# A minibinder for a YwqK family antitoxin

A tryptophan stands out on one strand of this binding site, offering its broad indole ring to a partner. Tyrosines, phenylalanines and several charged side chains make up much of the remaining surface. The target is a toxin-antitoxin system YwqK family antitoxin from Verrucomicrobiales, and the binder is a helical protein of 66 residues. The structures and binding effects described here are a prediction model's plausible guesses, and none has been measured.

Target sequence: MKTKLGAWLFLLPLILAACSQEPVQTVPYDELEWQQDVYLWKNEPFSGVAVALHEDGSKKGEYPFVEGRFDGVVREFWPNGQQSVETHFEKGQRHGSNRYWNEAGQLTKEQIYEHDRSVSVKKYEVKAEDSKGQPHGAVR

Starting binder: MTPAERRERLVEELLRRLERVDEENDLEGAKEIFLEAKRNGIDPKMLLITFDPPSFDEAFIEAMAA

Co-folded model of the target and the binder:
Amino acid sequence: MKTKLGAWLFLLPLILAACSQEPVQTVPYDELEWQQDVYLWKNEPFSGVAVALHEDGSKKGEYPFVEGRFDGVVREFWPNGQQSVETHFEKGQRHGSNRYWNEAGQLTKEQIYEHDRSVSVKKYEVKAEDSKGQPHGAVR
Amino acid sequence: MTPAERRERLVEELLRRLERVDEENDLEGAKEIFLEAKRNGIDPKMLLITFDPPSFDEAFIEAMAA
Repeated sequence: MKTKLGAWLFLLPLILAACSQEPVQTVPYDELEWQQDVYLWKNEPFSGVAVALHEDGSKKGEYPFVEGRFDGVVREFWPNGQQSVETHFEKGQRHGSNRYWNEAGQLTKEQIYEHDRSVSVKKYEVKAEDSKGQPHGAVR
Repeated sequence: MTPAERRERLVEELLRRLERVDEENDLEGAKEIFLEAKRNGIDPKMLLITFDPPSFDEAFIEAMAA
């Protein structure tokens, strides 16, 4: 009995401890400084997530950084709380999907990048009654 | 007004201007917007995140090289 309990408890804590990561530092975006193409927090290249707020205090954006450059998934939001932008970055370059939504929550554009190079673009036609007059959604 | 508040106001103005020059297909106007952002310590890439007009990629590249 005692031997079984000891073996199970011993393995679980060691595995979790070995895989632990430091918590992500979150700071206000408006307190970052941008110099020479690098974002700084207290004069050091920033790694973590910066957050921006609308005037009403609702979330405007989440911006992940590694060593002062965009890295991860950038998200922006309309004041009504709906997601407006989802952009994927790798080492400061767009890499993956870029998606755009209007205030009604309708997907209006998807663009795929490979290291800042546009690979494909898809624009979605929005119903007239729900349209917000998106510049990229308009027929040329 | 704090410097951060000034930058936030300027970003909002630049985004409104970027929308107008995109409607007009004004490449020189777009380059000037990106240069103004840069001069004021605003990453022009923030404008591309919020408002991605792919037709202005060259204007952005030229502004960043200057």

Each mutant is compared with the parent sequence, meaning the best design so far. Edited residues always belong to the binder, and the partners they touch belong to the target.

## Helix 3 and the following loop

The first mutant carries K45→P, D52→S and P54→A. Binder K45 lies against target F70 and F89 and hydrogen-bonds to the G92 backbone, D52 forms a salt bridge with R94, and P54 rests on K109. Computed binding goes down. Proline keeps the aromatic contacts but loses the G92 bond, serine gives up the salt bridge while bonding to Q111, and alanine finds no steady partner. Any of these losses could contribute.

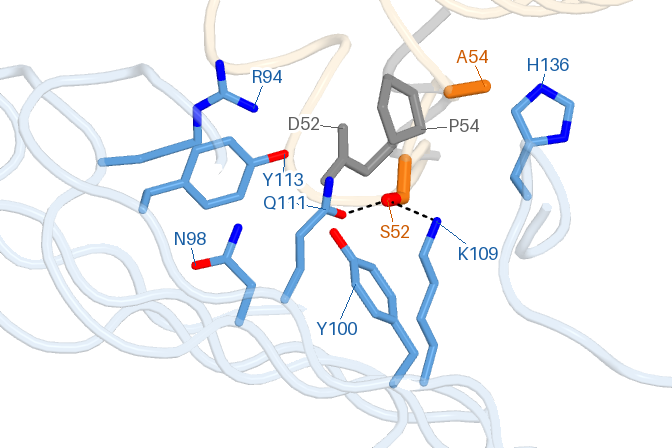
D52→S and P54→A, with old side chains gray, new ones orange, and target residues including R94, K109 and Q111 blue. Dashes in these pictures mark polar contacts in a single prediction; only those that persist from model to model count as bonds in the text.

Next come E12→D, D43→A and I49→A. E12 sits near the like charge of target E55, D43 hydrogen-bonds to Y39, and I49 nestles among F70, V74, E76 and F89. This mutant underperforms badly in silico. The model cannot place it reliably, so contacts offer no explanation, although removing the isoleucine's nonpolar bulk is a plausible cause.

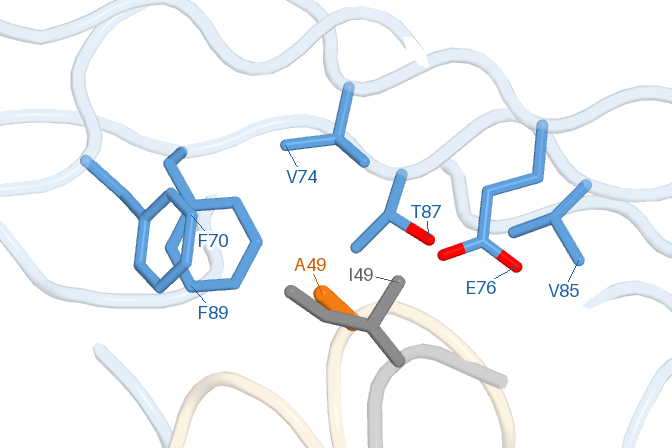
I49→A with target F70, V74, E76 and F89.

K45→Q and M46→W alter neighbors in helix 3, the lysine lying on target F70 and F89 and the methionine on Y29, Y63 and F70. The pair is computed to be favorable and enters the parent sequence. Both keep those partners, and glutamine adds hydrogen bonds to R94 and D116. Removing a positive charge near target R94 may help, but the two edits are not tested apart.

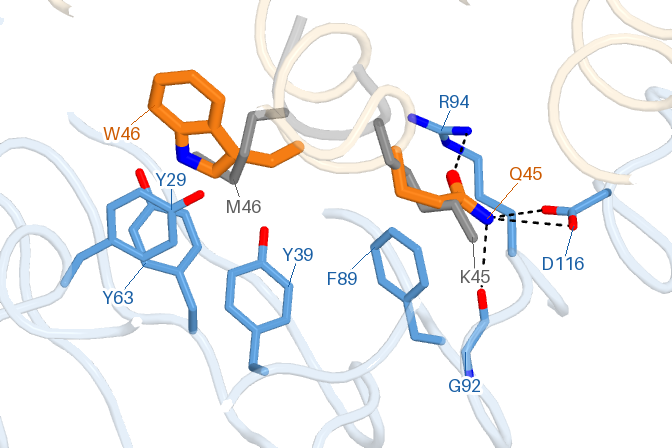
K45→Q and M46→W with target Y29, Y63, F89, R94 and D116.

## The aromatic surface and its rim

W46→M restores methionine against the same target rings, accompanied by T2→S, away from the interface, and D43→S, where aspartate touches W34 and bonds to Y39. Computed binding goes up, and all three edits are carried forward. S43 still touches both rings without the hydrogen bond, and M46 keeps the tryptophan's partners. Neither that bond nor the extra bulk appears necessary.

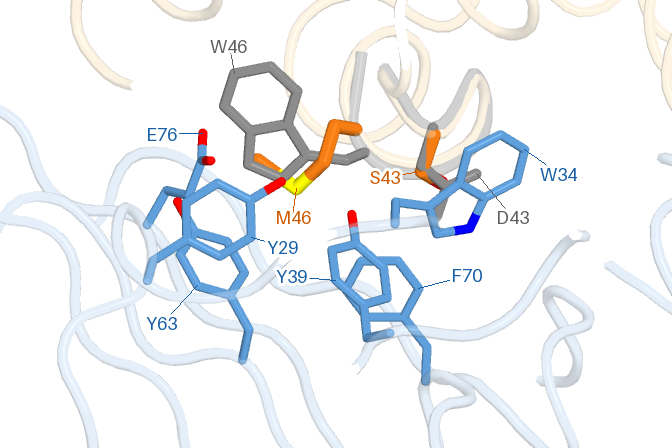
W46→M and D43→S with target Y29, W34, Y39 and F70.

In the new parent sequence, T50 grazes target E76 and Y100, F60 leans on D116, and I61 leans on R117. With T50→F, F60→Y and I61→H, the design is expected to be a weaker binder. Y60 and H61 both hydrogen-bond to D116, but F50 presses on E76, and binder Q45, M46 and I49 each lose aromatic contact. The new polar bonds may not repay the poorer seating of helix 3.

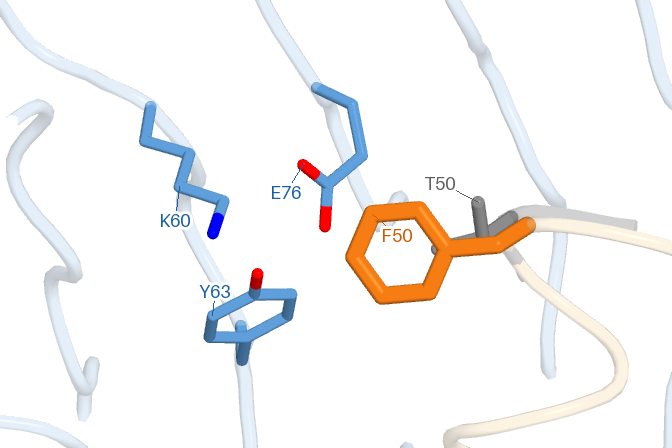
T50→F with target K60, Y63 and E76.

S43→D, M46→A and I61→L change the serine on target W34 and Y39, the methionine among the rings, and the isoleucine on R117. Computed binding is essentially unchanged, so the parent sequence stays. A46 hardly reaches the rings, while D43 regains the Y39 bond and binder Q45 bonds to R94 and D116. These gains may offset the lost packing.

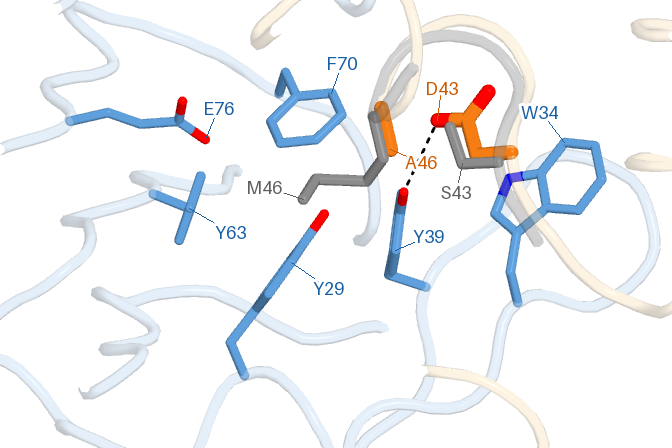
S43→D and M46→A with target Y29, W34, Y39 and F70.

M46→R places a charge where methionine meets target Y29, Y63 and F70, while F60→L and I61→N replace the residues on D116 and R117. The combination underperforms in silico. R46 pairs with E76 but approaches target K60 and leaves Y63 and F70, and the edited helix 4 positions lose their partners. The new salt bridge probably cannot cover these costs.

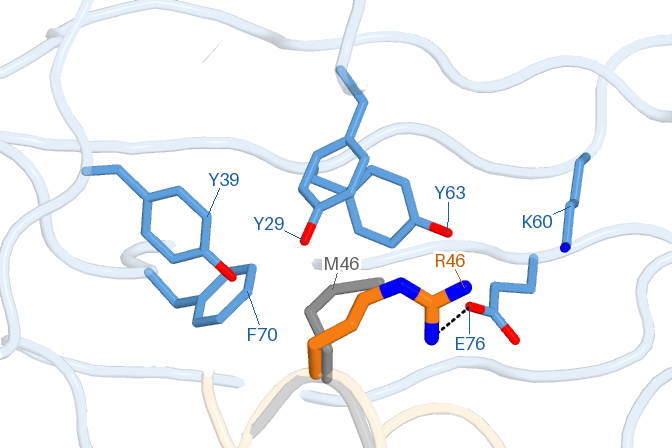
M46→R with target Y29, K60, Y63 and E76.

Another mutant tries M46→Y among the same rings, with A4→N at the contact with target D30 and M64→K where methionine skims W34 and D37. It is computed to be unfavorable. Tyrosine retains the aromatic partners, N4 bonds to the D30 backbone, and K64 forms salt bridges with D37 and D116. These contacts do not explain the decline.

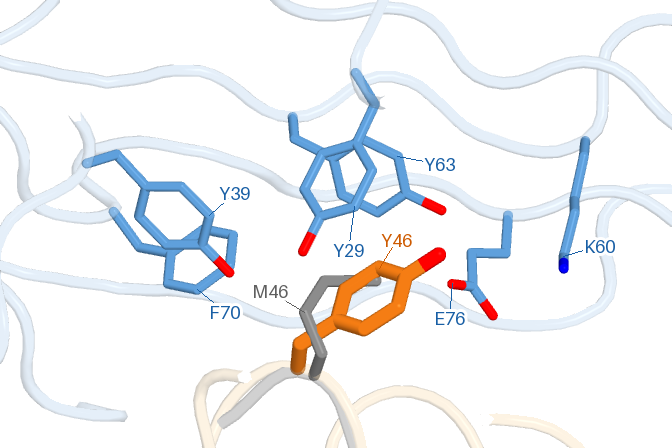
M46→Y with target Y29, Y63 and F70.

A4→L and P53→R affect an alanine resting on target D30 and a proline that brushes K109. The mutant performs about as well as the parent sequence in silico and is not carried forward. L4 stays on D30, and R53 brings a like charge near K109. New contacts from binder D52 to Y100, and from P54 to Q111 and S118, may balance the repulsion.

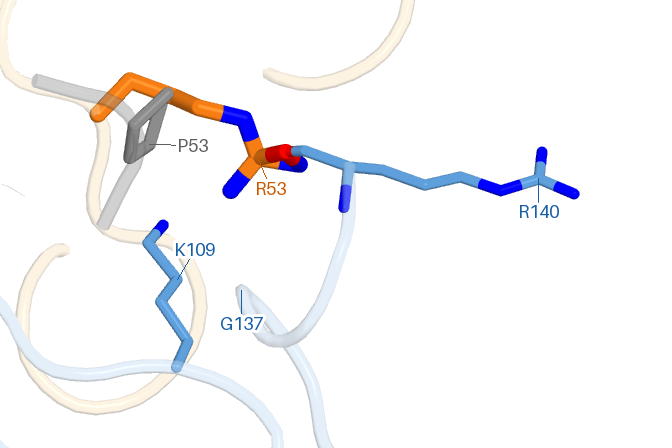
P53→R with target K109, G137 and R140.

S43→Y and M64→F put rings in place of the serine on target W34 and Y39 and the methionine loosely beside W34 and D37. Computed binding goes down sharply. Y43 extends its contacts to F70, but binder K38 loses W34 and F64 has no stable partner. A large residue at 43 may crowd the arrangement around the tryptophan, although F64 could share the blame.

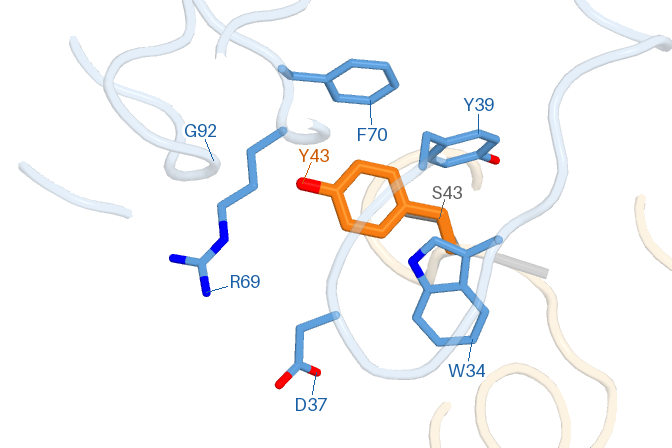
S43→Y with target W34, Y39 and F70.

S43→D and Q45→K restore two starting residues, replacing the serine on W34 and Y39 and the glutamine on F70, F89 and G92. The result is expected to be a much weaker binder. Local contacts survive, but D43 lies near the negative charge of target D37, and binder E58 and F60 lose R117 and D116. Since S43→D is tolerated in an earlier combination, suspicion falls on the lysine or on the pairing.

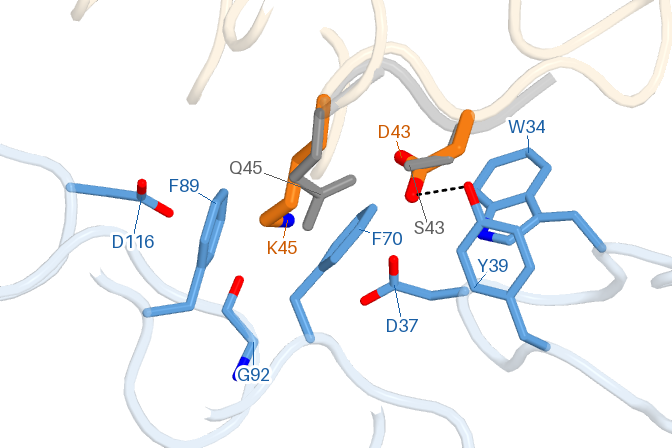
Q45→K and S43→D with target D37, Y39, F70 and G92.

A4→R, Q45→F and I49→R replace the alanine on target D30, the glutamine bonded to G92, and the isoleucine among Y63, F70, V74, E76 and F89. This set is computed to be strongly unfavorable. The binder shifts, F45 takes over much of the isoleucine's patch, R49 only grazes V85 and Y100, and R4 has no lasting contact. That mostly nonpolar patch seems ill suited to a long, charged side chain.

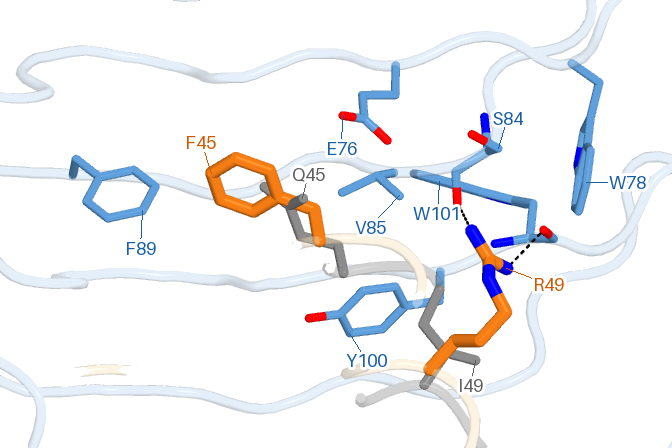
I49→R and Q45→F with target E76, V85, F89 and Y100, the old binder overlaid on the new pose.

## Helix 4, the polar strands and the adjoining patch

Binder E58 forms a salt bridge with target R117, F60 lies on D116, and I42 lightly touches W34. With I42→V, E58→D and F60→W, computed binding drops steeply. V42 changes little, but D58 and W60 lose their partners and binder I61 leaves R117. Aspartate may be too short and tryptophan too bulky to keep helix 4 seated.

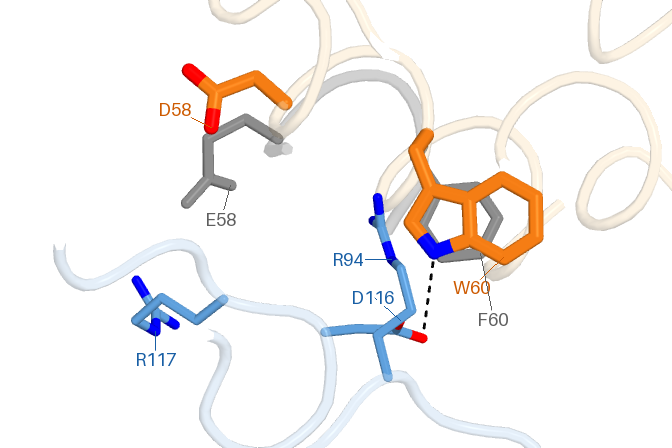
F60→W and E58→D with target R94, D116 and R117.

P54→V, I61→E and M64→I also fall in helix 4, where P54 meets target V121, I61 meets R117, and M64 skims W34 and D37. The mutant underperforms by a wide margin in silico. The binder moves, V54 and I64 lack steady contacts, and E61 pairs with R94 while binder D52 loses that pairing. The new carboxylate may draw the helix out of position.

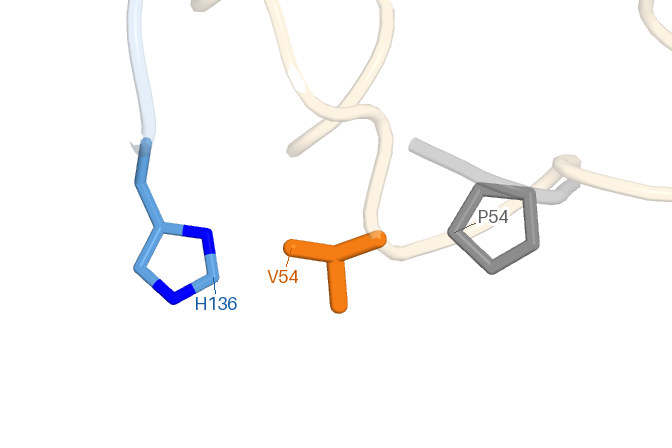
P54→V with target H136, the old binder superimposed on the new pose.

A4→L, D52→L and F60→L introduce three leucines. A4 and F60 touch target D30 and D116, while D52 pairs with R94 and hydrogen-bonds to N98 and Y113. A far weaker binder is expected. L4 keeps D30, L60 makes only glancing contact, and L52 lies on Y100 and K109 without the side-chain bonds. Losing that polar network is a likely cost, perhaps compounded by the smaller residue at 60.

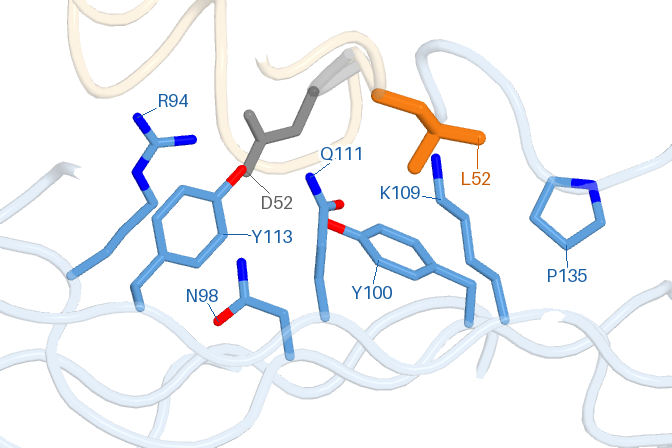
D52→L with target R94, N98, Y100 and Y113.

M46→Y, I49→A and E58→V change the two nonpolar residues on target Y63 and F70, along with the glutamate paired with R117. Computed binding falls a long way. The binder is displaced, and none of the new residues holds a steady contact. As in the other I49→A mutant, an underfilled patch is a reasonable suspect, though the edit is not isolated.

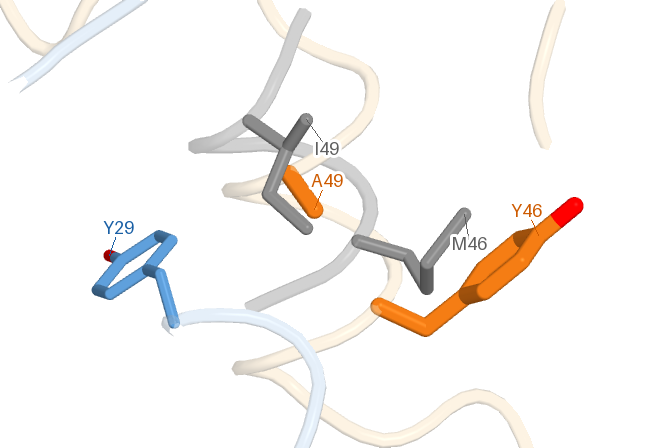
I49→A and M46→Y with target Y29, the old binder laid over the new pose.

V21→A, S43→A and D52→S shrink a valine outside the interface, the serine on target W34 and Y39, and the aspartate paired with R94. This mutant outperforms the parent sequence in silico and replaces it. A43 keeps both rings, while S52 hydrogen-bonds to R94 and Y113 and, through backbone bonds, to Q111 and Y113. A small polar residue may let the loop fit closely. D52→S also occurs in the first mutant, which underperforms, so its value may depend on the accompanying edits.

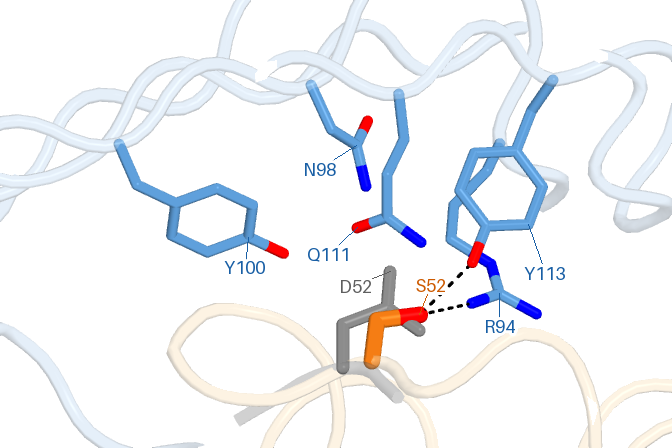
D52→S with target R94, Q111 and Y113.

L48→W, F51→A and I61→K follow. L48 brushes target R94 and Y100, F51 brushes Y100, and I61 rests on D116 and R117. The edits are computed to be highly unfavorable. W48 engages R94 and K61 keeps its neighbors, but binder E58 loses its salt bridge and S52 its backbone bond to Y113. Lysine may sit poorly beside R117, or F51 may be needed to support the loop.

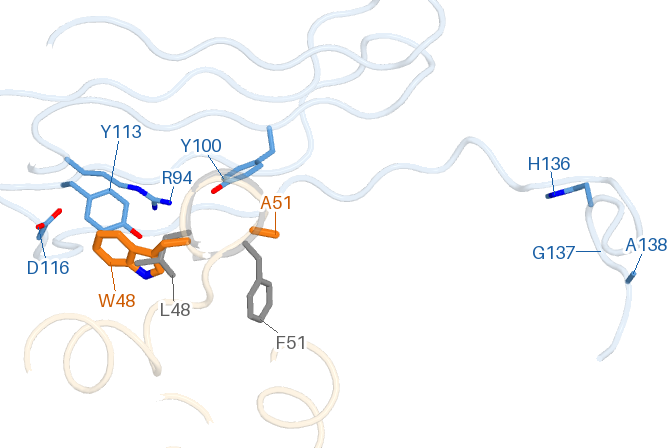
L48→W and F51→A with target R94, Y100 and Y113.

## The whole interface

The best design carries T2→S, V21→A, D43→A, K45→Q and D52→S. It is expected to be a much stronger binder than the starting design, and its interface is predicted with confidence.

Final binder: MSPAERRERLVEELLRRLERADEENDLEGAKEIFLEAKRNGIAPQMLLITFSPPSFDEAFIEAMAA

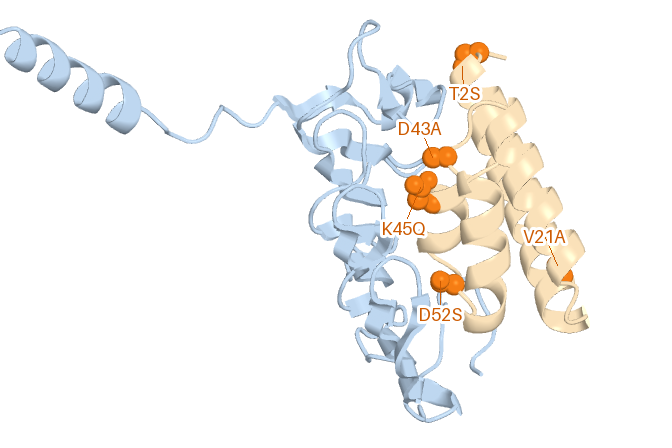
The final complex, with the target pale blue, the binder pale orange, and side chains that differ from the start as orange spheres.

Because every mutant combines edits, the preferences of single positions remain inferences. In binder helix 3, the predictions favor isoleucine at 49 for the patch around target Y63 and V74, and neutral glutamine at 45 to lie on F70 and F89 while bonding to G92. Flexible methionine at 46 suits the neighboring rings, though that position is more tolerant. The loops do best with a small residue at 43 against target W34 and Y39, and a small hydrogen-bonding one at 52 beside R94 and Y113. In helix 4, E58, F60 and I61 are favored against target D116 and R117.

The predictions disfavor shrinking or charging position 49, a bulky ring at 43, a nonpolar residue at 52 and a charge at 61. They also give little reward for new salt bridges or hydrogen bonds that come at the expense of existing packing.